# Designing a minibinder against a flavin reductase family protein

A protein surface built from strands and loops poses a chemical problem. Its exposed backbone and charged side chains are already well served by water, so a binder must replace the hydrogen bonds it displaces while fitting closely enough to bury nonpolar atoms. The target here was a flavin reductase family protein from Actinomycetes, and the binder had 64 residues.

Target sequence: MEAPHVLEQHAPQRQPPPRRTPERQLSTQHALEQPALKEREFRNILGRFATGVVLVTAQTPGGPAGMAVNSFTSVSLDPPLVALCAAHTSTTWPAIRATGSFAVTILGGQHADLCRLFSEPGADRFAGRDWARSPSGHPLPADGVAWLECRLSAIHPAGDHELVIASVGEGAVTDTAEPLVFHAGRFRRLAA

Starting binder: MIFEFQILEKGENMVKSILKDDKGKELPPVLLIDEDKTAEELEKEAREFAERYAKKYLENLAKQ

Co-folded model of the target and the binder:
Amino acid sequence: MEAPHVLEQHAPQRQPPPRRTPERQLSTQHALEQPALKEREFRNILGRFATGVVLVTAQTPGGPAGMAVNSFTSVSLDPPLVALCAAHTSTTWPAIRATGSFAVTILGGQHADLCRLFSEPGADRFAGRDWARSPSGHPLPADGVAWLECRLSAIHPAGDHELVIASVGEGAVTDTAEPLVFHAGRFRRLAA
Amino acid sequence: MIFEFQILEKGENMVKSILKDDKGKELPPVLLIDEDKTAEELEKEAREFAERYAKKYLENLAKQ
């Protein structure tokens, strides 16, 4: 193994190429400048697009693992496919990915603090609650809105994330309660 | 292990059901709504889903 000694809690990421300030090189063609969005500006713009929130969970050899994700969407009805995006810096996704199988729970408006718990370093995320189990044995919160059982189908590199395509086996709607919403960097509830 | 299937709620075109393990622990409910199906048809589907759920769950436990 020729990897250098690494003490970081995250894997190194590929750095994007440096960008020059746009106004420098386009003299009379300054009207043709193509500025790239700064990361903070991009996050702010994307935050205007409201999403639901899912909890992605798996029973792994190292125990239950889970992460909250808002970059989740349907892809195909036939075959049934979904997608999610996982950061290369995620410390949880590698364990879930290694199983090849996981559950996705659509969260309800009451689940904001559950999501915060799953974001806390060192938190005992699965203690102190009753967790149901999917048919394949993956943890499910008992009070979600709906769940899907997924298997990895394809993974595509996508900048500082990977795009995960998963096939869907079993699933059910469990409640008609309002979904948890993520908007403008905050967890919100859908009005009645 | 024996799972208990129970209908929690039934309307003209909807059924809500639950599956319990042998200690009475409830699994997540299943809510079926379909305007093109009767409650009887939805009950049949809910029972079939519960049977698949229980079978796969027990198979996974046996692999432990």

All structures and effects on binding were computed, so they are plausible estimates rather than measurements. Each trial edited the binder and was compared with the reference, the best design up to that point. The first reference was the starting binder, which had no reliable placement on the target.

## Trial 1: L31A and R52K

Engineered into the reference, L31A and R52K loosened predicted binding. They shortened a side chain in the binder's third strand and exchanged one positive group for another in its helix. Neither design docked convincingly, so contacts could not explain the decline.

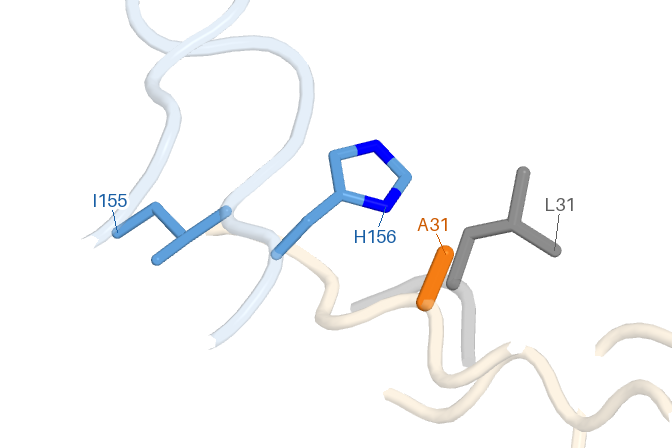
L31A near target I155 and H156, with the old binder laid onto the new pose; close-ups show old side chains in gray, new ones in orange and target residues in blue. Only one of the repeated predictions is pictured each time, with dashes for its possible hydrogen bonds; the text goes by what most predictions agree on, which may be fewer bonds.

## Trial 2: P29Q and K56Y

The next model carried P29Q and K56Y, which appeared to impair binding. A loop lost its rigid proline and the helix traded a charge for an aromatic ring. The placement remained too uncertain to interpret.

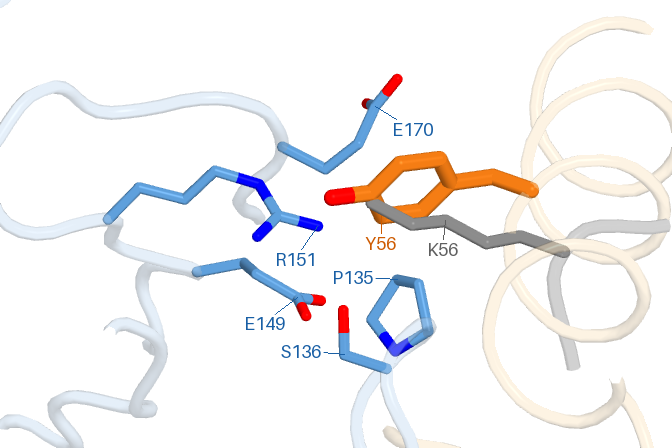
K56Y with target P135, S136, E149, R151 and E170.

## Trial 3: P28E

By calculation, P28E compromised binding. It replaced a nonpolar loop proline with a flexible acid, but no dependable interface emerged to show why this mattered.

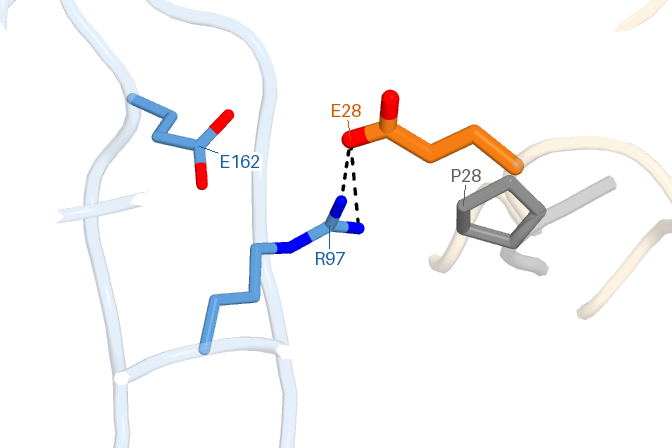
P28E near target R97 and E162, with the old binder laid onto the new pose.

## Trial 4: V30T

Introduced into the reference, V30T tightened predicted binding. The binder now had a credible pose, with T30 in its third strand grazing target A172 and V173. Threonine keeps valine's strand-friendly branching but replaces a methyl with a hydroxyl, which may suit a partly exposed position. So light a contact did not itself explain the gain. This design became the reference.

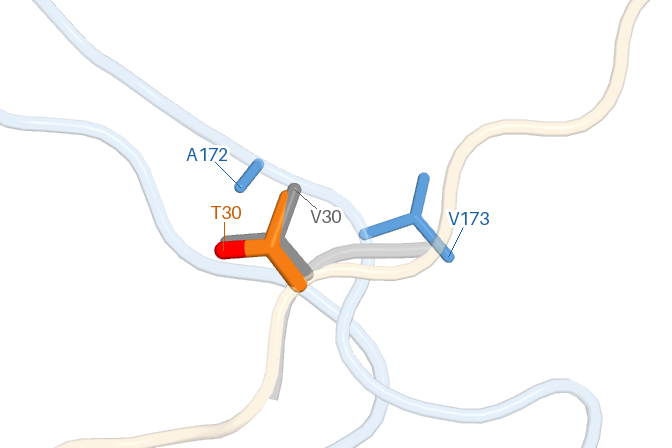
V30T with target A172 and V173.

## Trial 5: L27Q and F49Y

Modeled together, L27Q and F49Y appeared to impair binding severely. Loop residue L27 had brushed target R133, while F49 in the helix had rested against target W147, E170, G171 and A172. The variant had no reliable pose. An added hydroxyl may have been hard to accommodate against that patch, although L27Q could also have contributed.

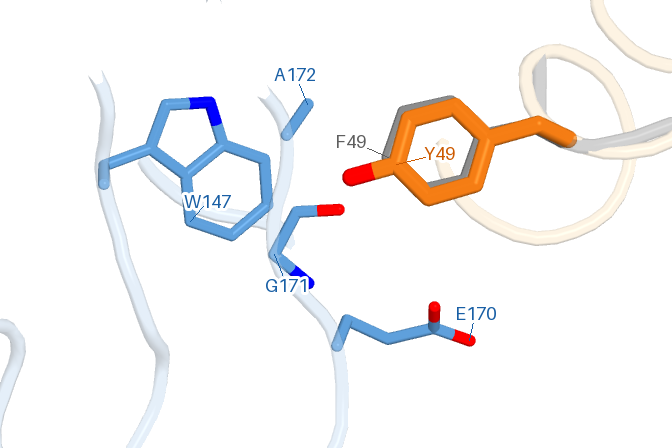
F49Y, laid onto the earlier pose, with target W147, E170, G171 and A172.

## Trial 6: R52Y and Y53F

In the predictions, R52Y with Y53F greatly compromised binding. On the helix, R52 had formed a salt bridge with target E170. Y53 had hydrogen-bonded to the backbone of target R133 and lain against S134, P135 and W147. Removing both the charge and the hydroxyl plausibly explained why docking became uncertain.

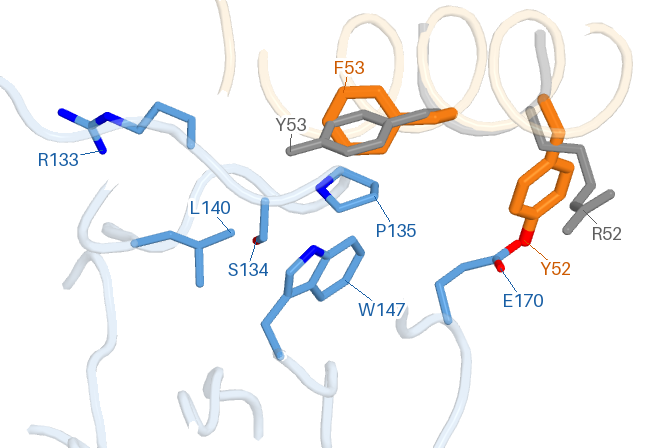
R52Y and Y53F, laid onto the earlier pose, with target R133, S134, P135, W147 and E170.

## Trial 7: P28M, I33S and Y57D

Built into the reference, P28M, I33S and Y57D sharply loosened predicted binding. P28 had nestled against target A132 and L140, and strand residue I33 had skimmed target T176. Y57 in the helix had covered target R133 and P135, with a backbone hydrogen bond to the latter. No firm pose survived, perhaps because several nonpolar contacts changed at once.

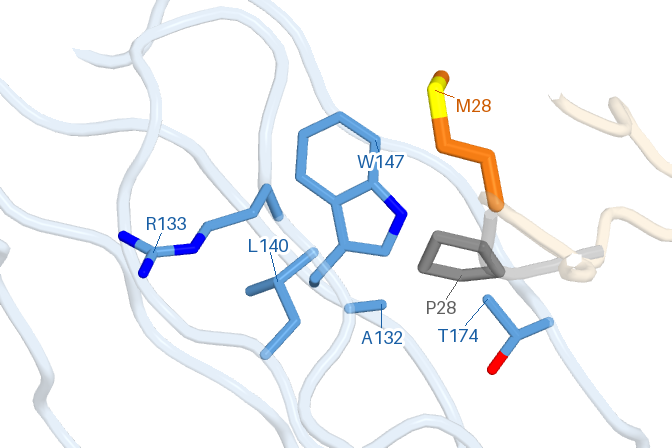
P28M, laid onto the earlier pose, with target A132, R133, L140, W147 and T174.

## Trial 8: R52M, Y53R and Y57N

This model combined R52M, Y53R and Y57N, which appeared to impair binding greatly. Methionine could not pair with target E170, and both rings flanking target P135 were gone. Aromatic rings pack well against proline, so either loss could have helped unsettle the pose.

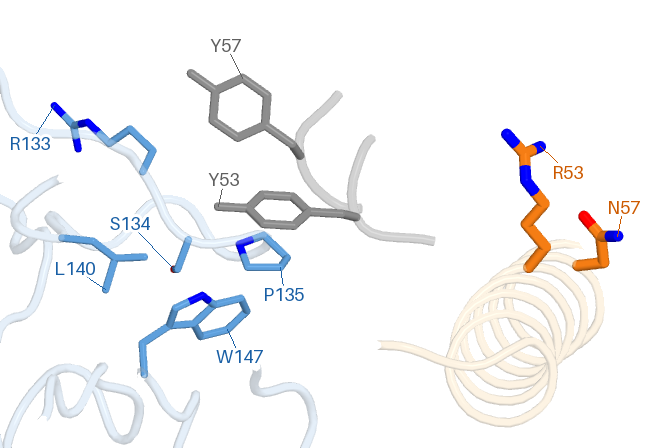
Y53R and Y57N, laid onto the earlier pose, with target R133, S134, P135 and W147.

## Trial 9: P28W, R52A and Y57P

As computed, P28W, R52A and Y57P badly compromised binding, leaving no trustworthy pose. Tryptophan may have crowded target A132 and L140, alanine could not bridge to target E170, and proline probably distorted the helix beside target P135. Their effects could not be separated.

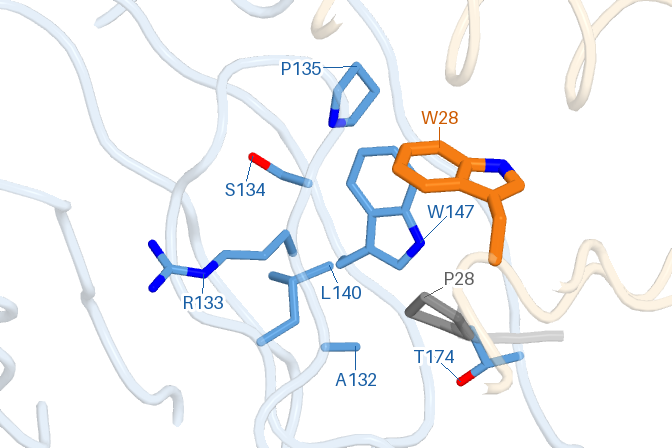
P28W, laid onto the earlier pose, with target A132, R133, L140 and W147.

## Trial 10: L27Q, P28Y and L31M

Engineered into the reference, L27Q, P28Y and L31M roughly preserved predicted binding. The pose, however, changed. L31 had made a backbone hydrogen bond to target V173 and packed against V173, D175 and T176. Neither M31 nor Q27 kept a steady contact, and Y28 only grazed target A98, T99 and G100. The result therefore did not show that the original interface tolerated these edits, and the reference was retained.

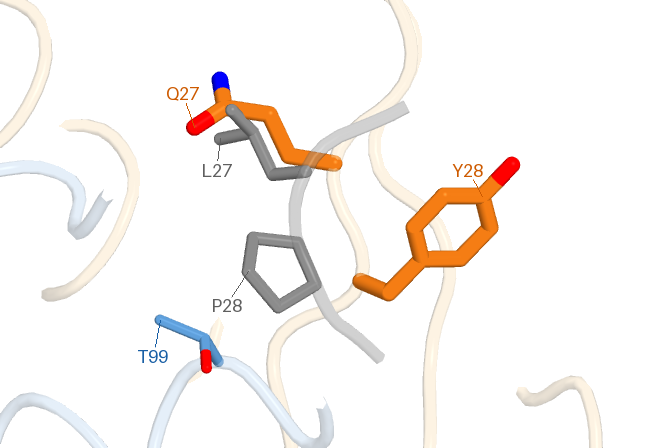
P28Y and L27Q near target T99, with the old binder laid onto the new pose.

## Trial 11: P28V and R52K

Modeled as a pair, P28V and R52K appeared to impair binding severely, and the placement became unreliable. Valine lacks the ring that had met target A132 and L140, while lysine has less reach and fewer hydrogen-bond donors than arginine for engaging target E170. Shape may have mattered even with polarity and charge conserved.

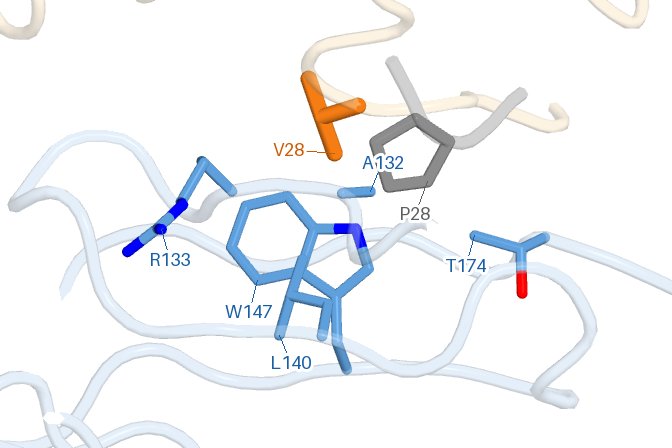
P28V with target A132, R133, L140, W147 and T174.

## Trial 12: T30Y and L31Y

By prediction, T30Y and L31Y greatly compromised binding. Two large rings entered the binder strand where it had met target A172 and V173, and no convincing pose remained. Their bulk may have obstructed the backbone hydrogen bond from L31 to target V173.

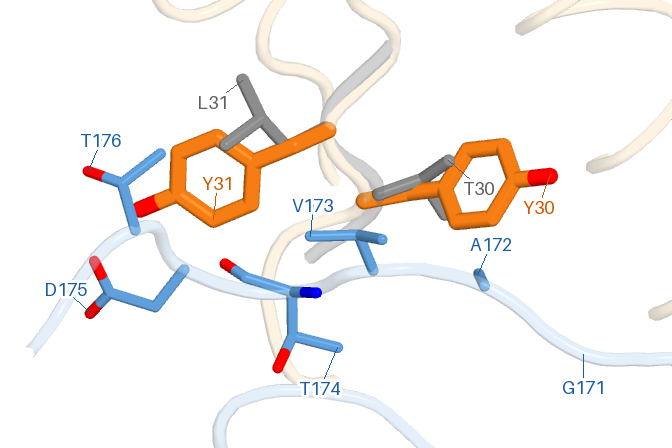
T30Y and L31Y, laid onto the earlier pose, with target G171 through T176.

## Trial 13: E26K and L27F

Placed in the reference, E26K and L27F tightened predicted binding. Like their predecessors, these loop residues only brushed target A132 and R133, respectively. Elsewhere, binder N60 gained a hydrogen bond to the backbone of target S136. Reversing the charge near target D130 may have helped, though the local contacts did not establish this. Both edits entered the new reference.

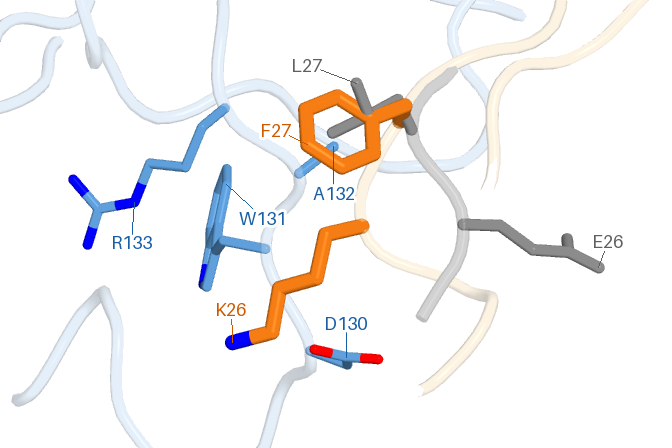
E26K and L27F with target D130, W131, A132 and R133.

## Trial 14: Y53F and Y57H

The model bearing Y53F and Y57H appeared to impair binding. F53 kept its packing against target S134, P135 and W147 but could not hydrogen-bond to R133. H57 barely reached target P135, losing tyrosine's backbone bond there and its packing on R133. Binder L31 gained contact with target T174, but binder K25 approached the like-charged target R133. Lost hydrogen bonds and repulsion were both plausible costs.

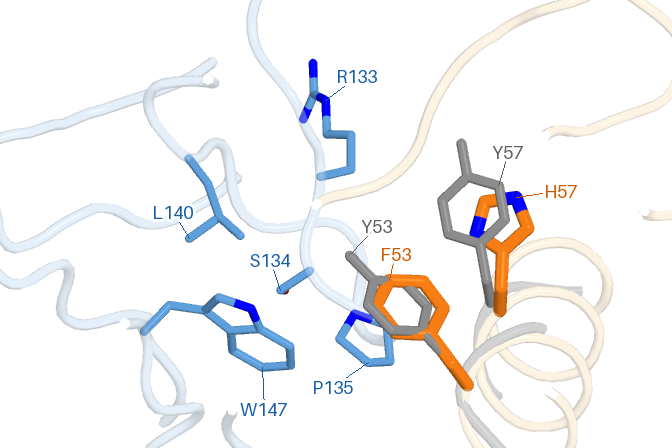
Y53F and Y57H with target R133, S134, P135, L140 and W147.

## Trial 15: K25D, Y57H and N60H

In the calculation, K25D, Y57H and N60H greatly boosted binding. Loop residue 25 had no steady contact before or after, though an acid would avoid repelling target R133. H57 gave up packing on R133 but kept the backbone bond to target P135. Further along the helix, H60 retained asparagine's hydrogen bond and packing with target S136 and added contact with G137.

Elsewhere, binder K26 settled against target D130 and A132, L31 reached target T174, and P28 left target A132. Y57H had now appeared in both a decline and a gain, so its own contribution remained unresolved. All three edits were kept.

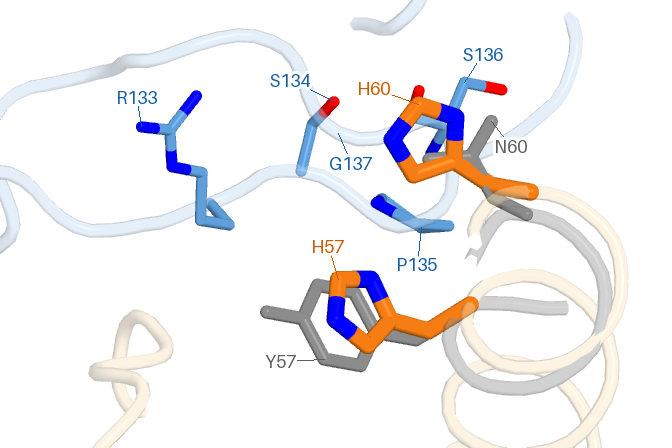
N60H and Y57H with target R133, S134, P135, S136 and G137.

## The resulting design

The best design carried K25D, E26K, L27F, V30T, Y57H and N60H. Its interface was modeled with confidence, and it was predicted to bind far better than the starting binder.

Final binder: MIFEFQILEKGENMVKSILKDDKGDKFPPTLLIDEDKTAEELEKEAREFAERYAKKHLEHLAKQ

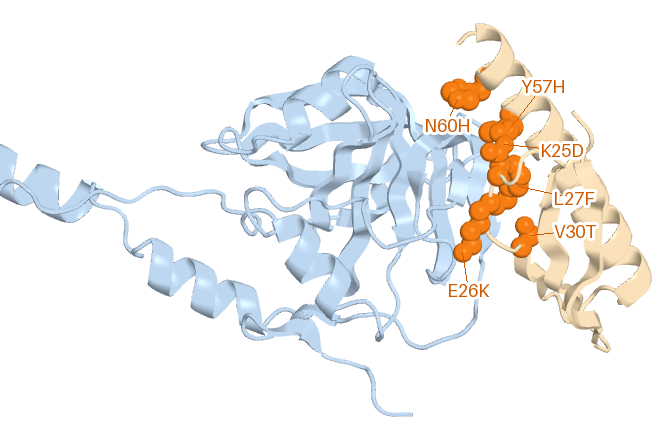
The final complex, with the target pale blue, the binder pale orange and side chains that differ from the start as orange spheres.

## What this target wants from a binder

The predictions favored nonpolar packing around target W147, supplied by binder P28, F49 and Y53, with the tyrosine hydroxyl bonding to the backbone of target R133. Around this core they favored matched charges: binder K26 with target D130, R52 with E170, and K56 with E149.

Backbone recognition completed the modeled interface. Binder K26 bonded to target R133, with F27 packed alongside, and L31 bonded to target V173, with a compact threonine at binder position 30. Histidines 57 and 60 followed the target loop from P135 to G137.

The predictions argued against replacing P28 or R52, adding a hydroxyl at 49 or removing one at 53, crowding positions 30 and 31, or bringing positive charge near target R133. Most of these cautions came from combined edits, so they remain inferences about the individual positions.